Biochemist: The target is the molybdopterin synthase sulfur carrier subunit from Actinomycetota: MAQVHFSAGLRELTEGLAQVEVDASTVRGLITALDEMFPGVGDRLSEASSVAIDGEIFTDAEYEPVSENSEVHFLDIFQGG

The starting antibody Fv, with VH and VL each numbered sequentially, is: VH: QVQLTESGPGLVAPSQSLSITCTVSGFSLTSYLVHWVRQPPGKGLEWLVVIRLVGLTYYNSALKSRLSISKDNSKSQVFLKMNSLQTDDTAMYYCARGSSMAYWGQGTTLTVSS VL: DIELTQSPATLSVTPGDSVSLSCRASQSVRKRLHWYQQKSHESPRLLIKYAKTLESGIPSRFSGSGSGTDFTLSINSVETEDFGMYFCQQGRSNPYTFGGGTKLEIK

Structure prediction before any mutation:
């Protein structure tokens, strides 16, 4: 399971949770799974965030692989994330 | 294997209360939201209520005063209560999982009759 | 509350025909519109999620289109197992709502 972390600005959409564990193989699959958990979060993650995977930041990450032990951070790009 | 199973009283008199349970397996209630949806015989689907991961709830506007939802994460159970039953509350009652309602139980029938 | 209006109420077709079912929302639901099939005495079955995404295990003759307020479910070459009720549902705004349904029946 990937360990997913949310910046403070995203936590209004995740019921205040700072992190969750999610099973997915790509960033696209991860975002879909997160939206099934938190209705509406997928829009924000697809349109207004960048993602860090194991410390490397991606801006067009949709097809980037996610491993079972990956640390994934969704960053709100309004603040230069 | 994701499964949802509804259980309830079957037949209830008017003015009484409904209590039905959705028992889930194959997933945790701390990770997925659950809806209740009903369907009167021969009619369409009516969304009733949702309970989300940490317990936030939203209700059908017309039924809000009569409905309550709760859950017990450790027992994998979601509970629906509805007060002041009338004959037009007769319906199949379903629970369903997720934002897109990809998984449904088989439903439990409630008949409200004297 | 967001109202969903499905049309037509009933659609009578012969197997092999291609059909389109309409769902109109009273205000924008963006892409948060889902389609379900329901056969007699069965639970609803998710066909299309998020306006256009085919659910796993659903035949490719089903497709969805639209965003905002106007949505269409299309069935290319209807098969005998496709007859039944079809519902749309919006997940943009609480309370969630269903459309009134379209009955697909054999002509």
């Amino acid at each position: 399971m990937a360990q997913v972390h949310f910046s403070a600005g995203l936590r209004e959409l995740t019921e205040g949770l700072a992190q969750v564990e999610v099973d997915a193989s790509t960033v696209r699959g991860l975002i879909t799974a997160l939206d099934e958990m938190f209705p509406g979060v997928g829009d924000r993650l697809s349109e207004a965030s960048s993602v860090a995977i194991d410390g490397e930041i991606f801006t067009d990450a949709e097809y980037e692989p996610v491993s079972e032990n990956s640390e994934v951070h969704f960053l709100d790009i309004f603040q230069g994330g | 294997q994701v499964q949802l199973t509804e259980s309830g009283p079957g037949l209830v008199a008017p003015s009484q209360s409904l209590s039905i349970t959705c028992t889930v397996s194959g997933f945790s209630l701390t990770s997925y939201l659950v809806h209740w949806v009903r369907q009167p015989p021969g009619k369409g689907l009516e969304w009733l209520v949702v309970i989300r991961l940490v317990g936030l709830t939203y209700y059908n506007s017309a039924l809000k005063s009569r409905l309550s939802i709760s859950k017990d994460n450790s027992k994998s159970q979601v509970f629906l209560k509805m007060n002041s039953l009338q004959t037009d509350d007769t319906a199949m009652y379903y629970c369903a999982r997720g934002s897109s309602m990809a998984y449904w139980g088989q439903g439990t029938t409630l008949t409200v009759s004297s | 509350d967001i109202e969903l209006t499905q049309s037509p109420a009933t659609l009578s077709v012969t197997p092999g025909d291609s059909v389109s079912l309409s769902c109109r929302a009273s205000q924008s639901v963006r892409k948060r519109l889902h389609w379900y099939q329901q056969k007699s005495h069965e639970s609803p079955r998710l066909l299309i999620k998020y306006a256009k995404t085919l659910e796993s295990g659903i035949p490719s003759r089903f497709s969805g289109s639209g965003s905002g307020t106007d949505f269409t479910l299309s069935i290319n070459s209807v098969e005998t197992e496709d007859f039944g009720m079809y519902f749309c549902q919006q997940g943009r705004s609480n309370p969630y709502t269903f459309g009134g349904g379209t009955k697909l029946e054999i002509k």

Structural biologist: All the structures and binding outcomes we discuss are computed, not measured.

Biochemist: The first trial is VH L33->P, in CDR-H1, where the leucine rests against target P39. What happens?

Structural biologist: Predicted affinity rises, and this becomes the baseline. The proline lies against target M37, and VH Y32 gains contact with target E36, although VL R30 loses its salt bridge to target E47. The rigid ring may favor a loop shape that suits this surface.

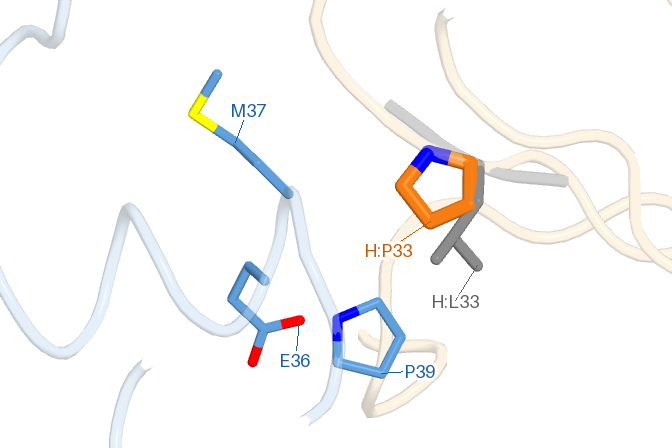
VH L33->P is shown near target E36, M37 and P39, with the old side chain gray, the new one orange and target residues blue. Each close-up shows one of several predicted models, with close polar atoms joined by dashes; some don't hold up in repeat predictions, and the text doesn't count them.

Biochemist: Next come VH V54->L and VL R32->G. The valine touches target E15 and L17, while the arginine forms salt bridges with target D35 and D43.

Structural biologist: Predicted affinity falls sharply, and no reliable binding arrangement emerges. Losing the salt bridges is a plausible cause, but the larger leucine could contribute.

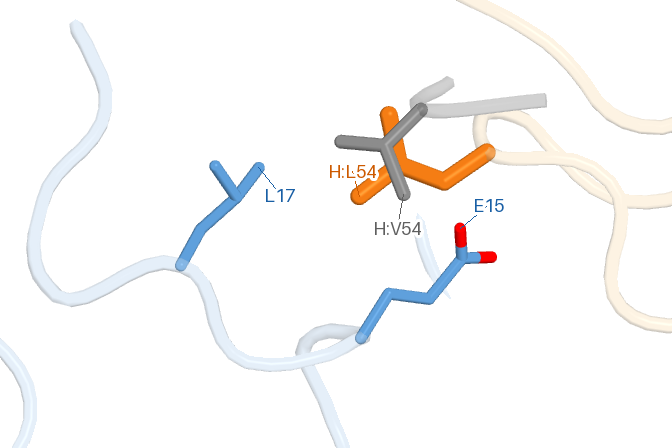
VH V54->L is shown with target E15 and L17.

Biochemist: What about VH S99->E, in CDR-H3? The serine sits against target E36 and P39 and hydrogen-bonds to the target backbone at D35 and E36.

Structural biologist: Predicted affinity is lower. Glutamate keeps the packing and the bonds made by its own backbone, but the side-chain bonds disappear, probably because a carboxylate cannot replace a hydroxyl as a donor.

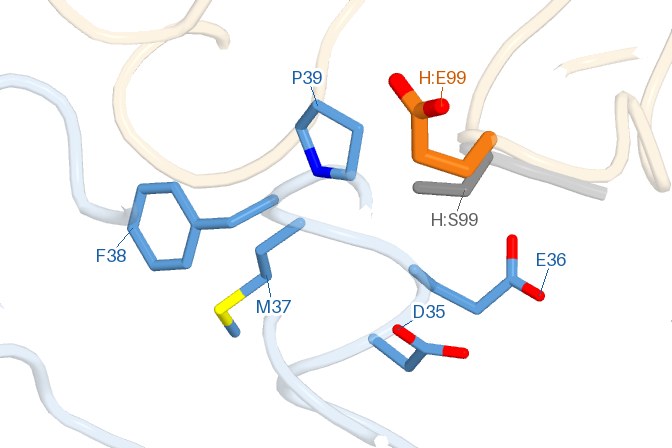
VH S99->E is shown beside target D35 through P39.

Biochemist: VL R32->D reverses the charge of the CDR-L1 residue that pairs with target D35 and D43 and touches target G40. How does it fare?

Structural biologist: It is predicted to impair binding severely. The complex cannot be placed with confidence, but an acid facing two acids would be expected to turn attraction into repulsion.

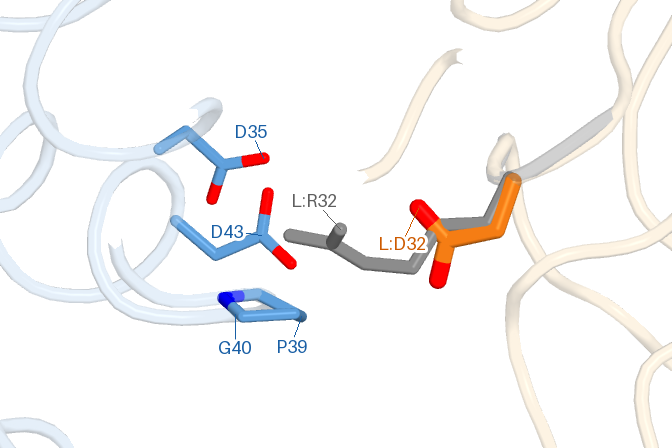
VL R32->D is overlaid on the baseline pose near target D35, G40 and D43.

Biochemist: Now take VH G98->S with the framework replacement VL K49->R. Both original residues graze target E36, and the lysine also grazes target T32.

Structural biologist: Predicted affinity decreases greatly, with no dependable model of the complex. Such faint contacts do not explain the loss. The loop might need glycine's flexibility, but neither replacement is tested alone.

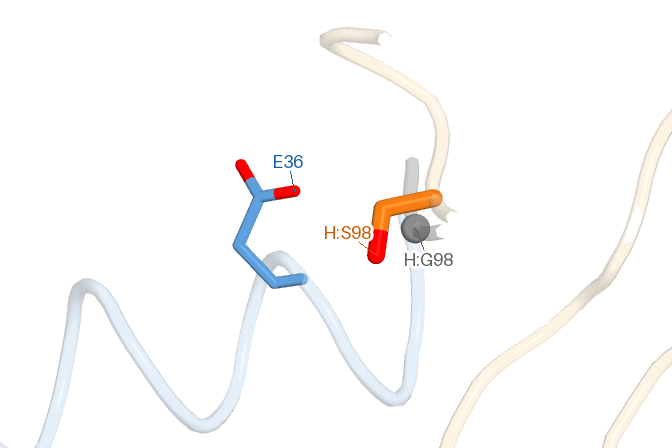
VH G98->S is shown with target E36.

Biochemist: What does VH P33->V do, replacing the proline that lies against target M37?

Structural biologist: Predicted affinity is much lower, and the binding geometry is uncertain. Since both leucine and valine trail proline, its backbone constraint or ring shape probably matters more than hydrophobicity alone.

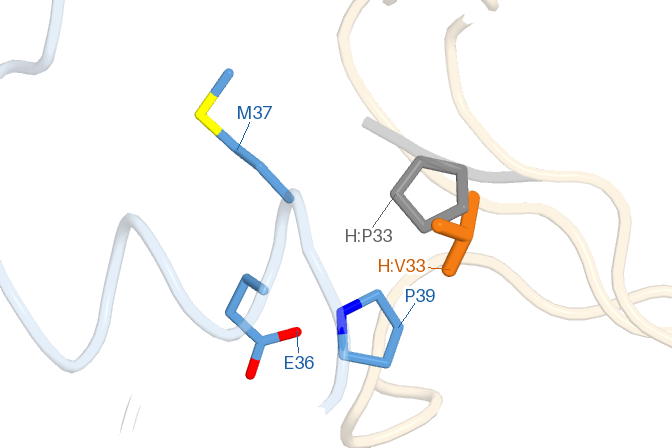
VH P33->V is shown near target E36, M37 and P39.

Biochemist: Another trial combines VH S99->K and VL R32->L. The serine bonds to the target backbone at D35 and E36, and the arginine pairs with target D35 and D43.

Structural biologist: The pair is far inferior by the score and yields no trustworthy arrangement. Leucine cannot form salt bridges, and lysine may be too long for the serine's niche, even with acids nearby.

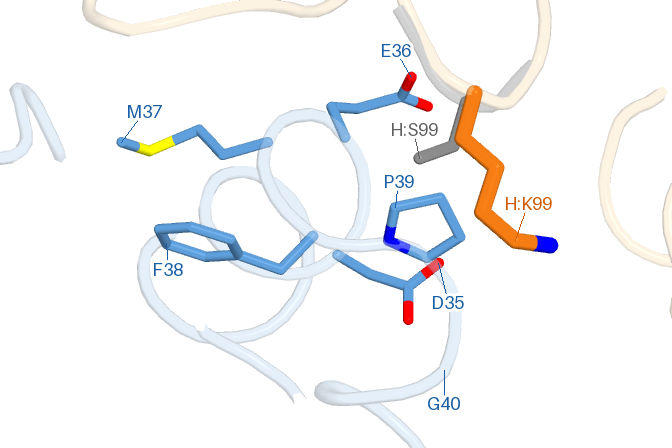
VH S99->K is overlaid on the baseline pose beside target D35 through G40.

Biochemist: And VL R30->H with VL R32->Y? In the baseline, the first arginine only brushes target D43, while the second bridges target D35 and D43.

Structural biologist: Predicted affinity decreases. The histidine makes no stable contact, while the tyrosine touches target G40 and hydrogen-bonds to target D43. VL Y50 loses its hydrogen bond to target D35 and gains contact with target E36. VL K31 takes up salt bridges to target D35 and D43, which may partly compensate for the missing arginines.

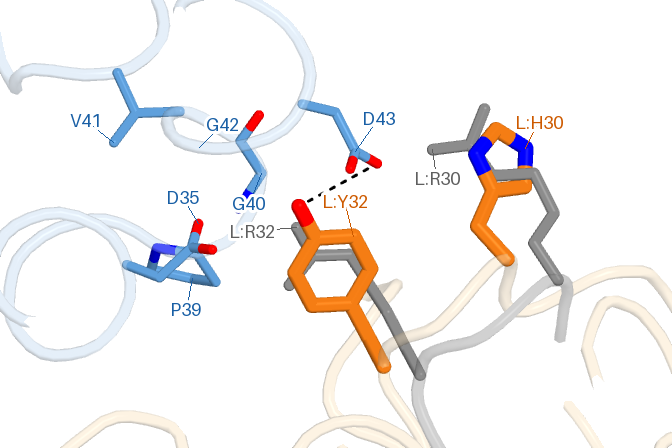
VL R32->Y and VL R30->H are shown near target D35, G40 and D43.

Biochemist: What about VH P33->S with VH V54->L? The proline contacts target M37, and the valine contacts target E15 and L17.

Structural biologist: Predicted affinity falls steeply, leaving the pose unresolved. Serine may loosen CDR-H1, though this leucine has now appeared in two damaging pairs and could share responsibility.

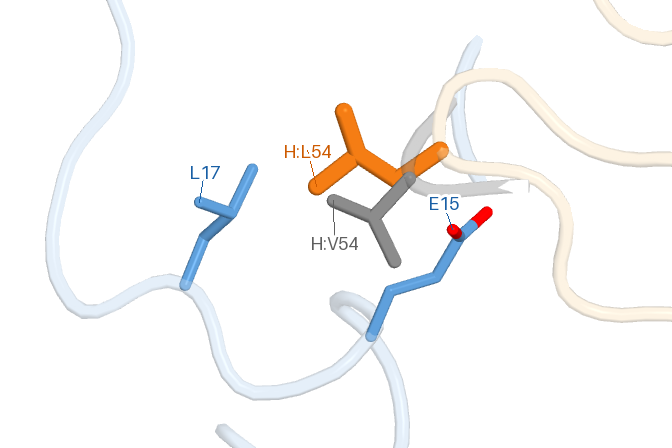
VH V54->L is shown beside target E15 and L17.

Biochemist: Next are VH S31->M and VH R52->W. The serine scarcely reaches target M37, and the CDR-H2 arginine lies against target E15 and P39.

Structural biologist: Predicted affinity increases greatly, and both replacements enter the baseline. Methionine settles against target M37, and tryptophan covers target E15, F38 and P39. VH P33 gains contact with target P39, and the backbones of VH G55 and L56 bond to target E15, although VH S99 loses a bond to the target E36 backbone. Fuller coverage of the hydrophobic patch probably helps, but the credit cannot be divided between the replacements.

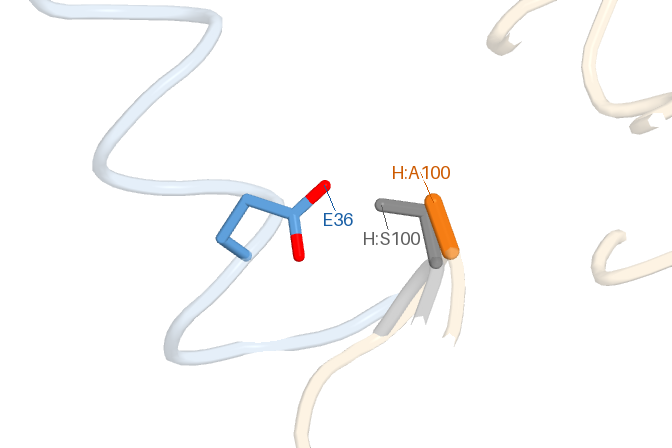
VH S100->A is shown with target E36.

Biochemist: Before going on, I have skipped the trial that comes just ahead of that pair: VH S100->A with VL R30->T, made on the baseline carrying only VH L33->P. The serine hydrogen-bonds to target E36, and the arginine brushes target D43.

Structural biologist: Against that earlier baseline, predicted affinity is far lower, with no convincing pose, so neither replacement is kept. Alanine lacks the hydroxyl that bonds to target E36, a likely cost, though the threonine may matter too. From here on, the baseline includes VH S31->M and VH R52->W.

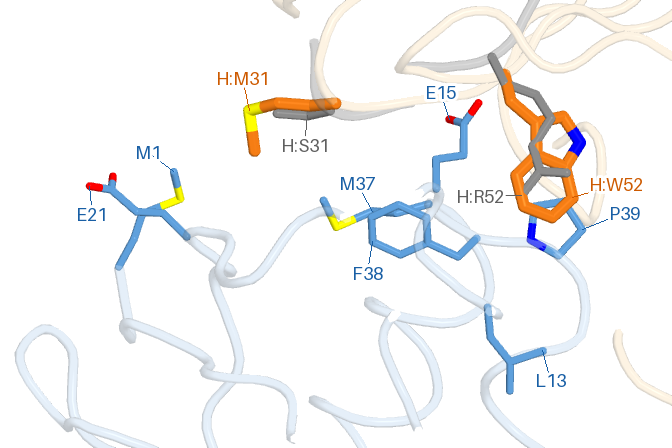
VH R52->W and VH S31->M are shown near target E15, M37, F38 and P39.

Biochemist: How do VH L53->F and VH V54->T fare together? Both positions bond to target E15 through their backbones; the leucine also touches target M37 and F38, and the valine target E15 and L17.

Structural biologist: They are predicted to impair binding greatly, and the contacts cannot be assigned reliably. Phenylalanine may crowd the patch, while threonine puts a polar group where a methyl sat.

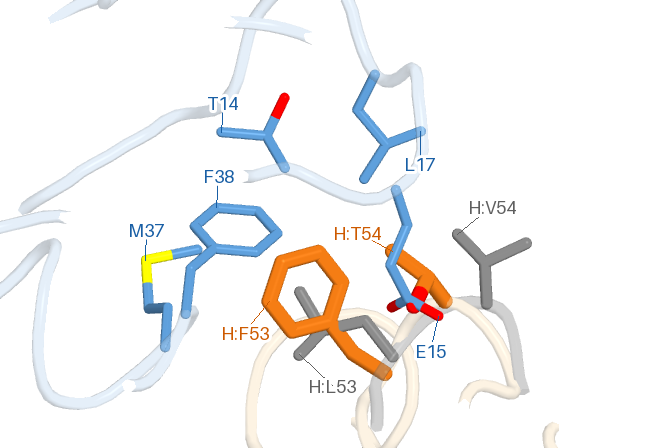
VH L53->F and VH V54->T are overlaid on the baseline pose near target E15, L17, M37 and F38.

Biochemist: VH S100->R puts a positive charge where serine bonds to target E36 through both backbone and side chain. What follows?

Structural biologist: Predicted affinity falls a long way, without a credible docked arrangement. The position probably needs a small hydrogen-bonding group, and a complementary charge may not make up for arginine's bulk.

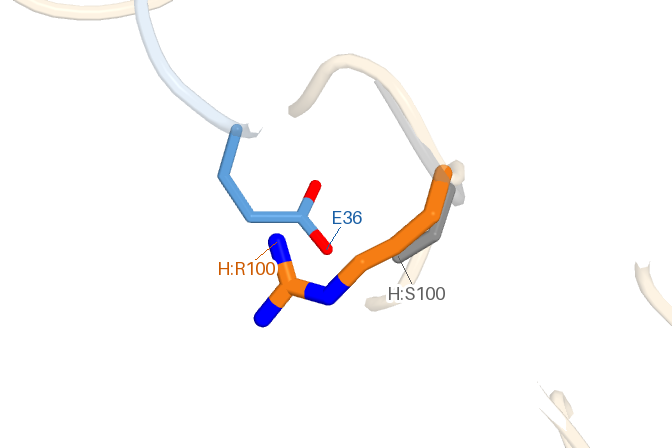
VH S100->R is overlaid on the baseline pose beside target E36.

Biochemist: Then consider VH L53->G with VL R30->H. The leucine contacts target M37 and F38, and in this baseline the arginine forms salt bridges with target D43 and E47.

Structural biologist: This design is far inferior by the score, and its placement is uncertain. It removes a hydrophobic side chain and a dependable positive charge, and either loss could be costly.

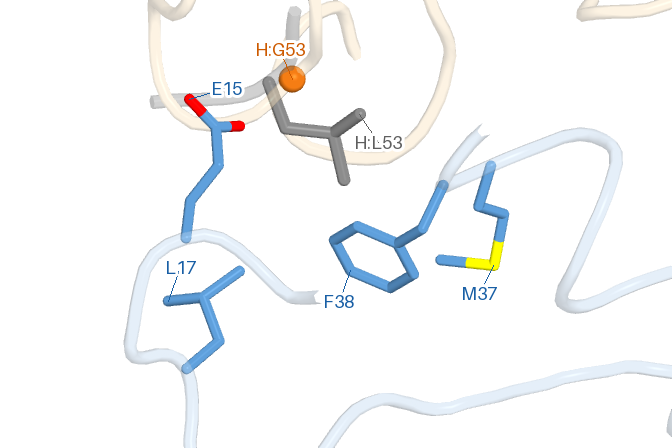
VH L53->G is overlaid on the baseline pose near target E15, L17, M37 and F38.

Biochemist: In CDR-L2, VL Y50 leans on target D35 and hydrogen-bonds to it. What does VL Y50->N do?

Structural biologist: Predicted affinity decreases sharply, and no clear pose emerges. Asparagine can form hydrogen bonds, but it probably lacks the reach and broad packing surface of tyrosine.

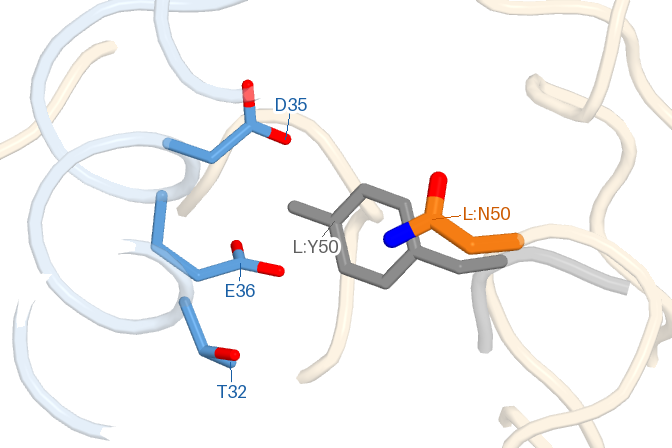
VL Y50->N is shown with target T32, D35 and E36.

Biochemist: And VL Y50->R, replacing that same partner of target D35?

Structural biologist: Predicted affinity is again much lower. Arginine forms a salt bridge with target E36, but the tyrosine's contacts vanish, as does the bridge from VL R30 to target D43. Together, these trials suggest that the site favors an aromatic ring bearing a hydroxyl.

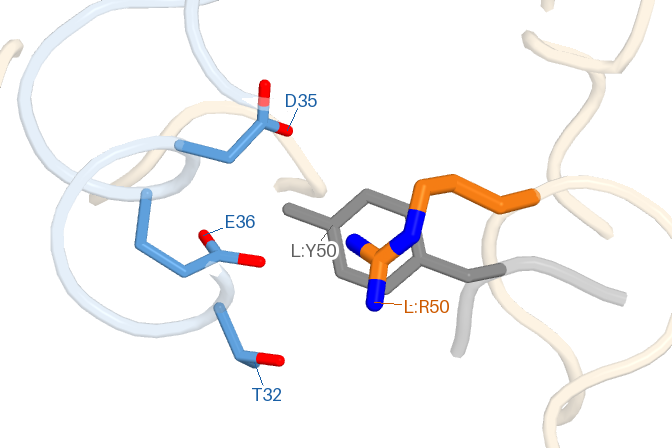
VL Y50->R is shown with target T32, D35 and E36.

Biochemist: What about VL K52->S with VL T53->D? Neither original residue makes a lasting contact with the target.

Structural biologist: The pair is predicted to improve binding and joins the baseline. The serine still makes no stable contact, but the aspartate forms a salt bridge with target R28. VL K49 also pairs with target E36, and VL Y50 gains contact with target T32. Better charge matching near target R28 is a plausible reason, whether from adding the acid, removing the lysine or both.

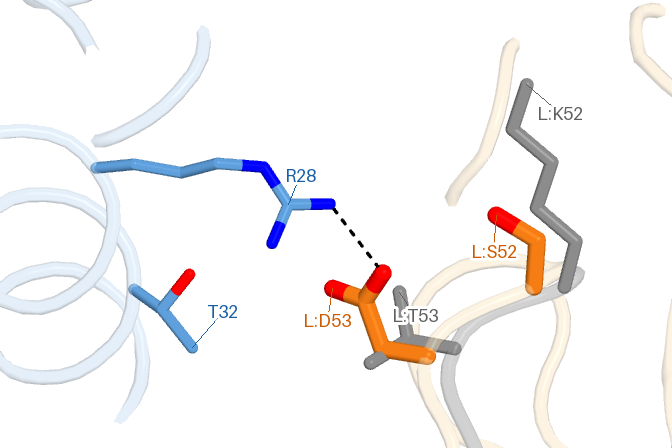
VL T53->D and VL K52->S are shown near target R28 and T32.

Biochemist: VH Y32->Q replaces a CDR-H1 ring that rests on target E36 and M37. What is the result?

Structural biologist: Predicted affinity falls greatly, so the tyrosine stays. Glutamine only skims those two residues, suggesting that the ring's broad face is needed to maintain the packing.

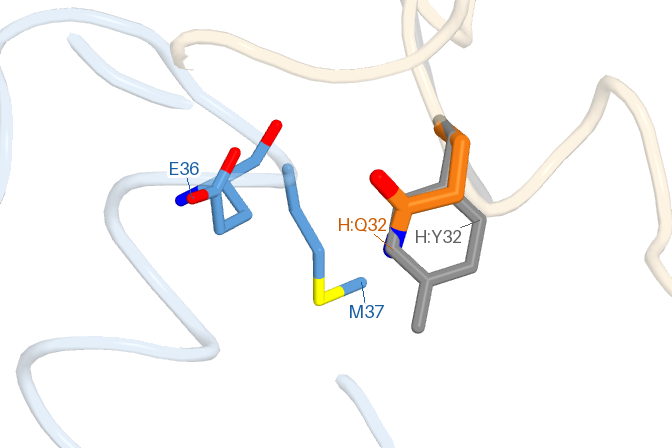
VH Y32->Q is shown beside target E36 and M37.

Biochemist: Which design is best overall?

Structural biologist: It carries VH S31->M, L33->P and R52->W, with VL K52->S and T53->D. Its predicted affinity is far higher than that of the starting design, and its interface is modelled with confidence. Its sequence is: VH: QVQLTESGPGLVAPSQSLSITCTVSGFSLTMYPVHWVRQPPGKGLEWLVVIWLVGLTYYNSALKSRLSISKDNSKSQVFLKMNSLQTDDTAMYYCARGSSMAYWGQGTTLTVSS VL: DIELTQSPATLSVTPGDSVSLSCRASQSVRKRLHWYQQKSHESPRLLIKYASDLESGIPSRFSGSGSGTDFTLSINSVETEDFGMYFCQQGRSNPYTFGGGTKLEIK

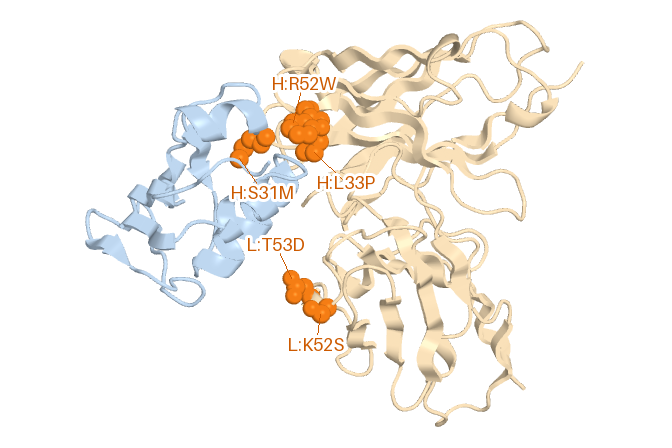
The whole final complex is shown with the target pale blue, the binder pale orange and the side chains that differ from the start as orange spheres.

Biochemist: So what does this target want from a binder?

Structural biologist: The predictions favor ring-shaped and hydrophobic side chains over target M37, F38 and P39, supplied by VH Y32, P33, W52 and L53. Nearby, VH V54 touches target L17, and the CDR-H2 backbone holds target E15. Small hydroxyl side chains at VH S99 and S100 suit the target around D35 and E36. In VL, the favored pattern is R32 against target D35 and D43, supported by VL R30 and K49, with VL Y50 on target D35 and an acid at VL position 53 facing target R28.

The predictions disfavor long charged replacements for the CDR-H3 serines, an acid at VL position 32, and loss of VH P33 or either interface tyrosine. Changes at VH L53, V54 and G98 also warrant caution, though that evidence comes only from paired replacements.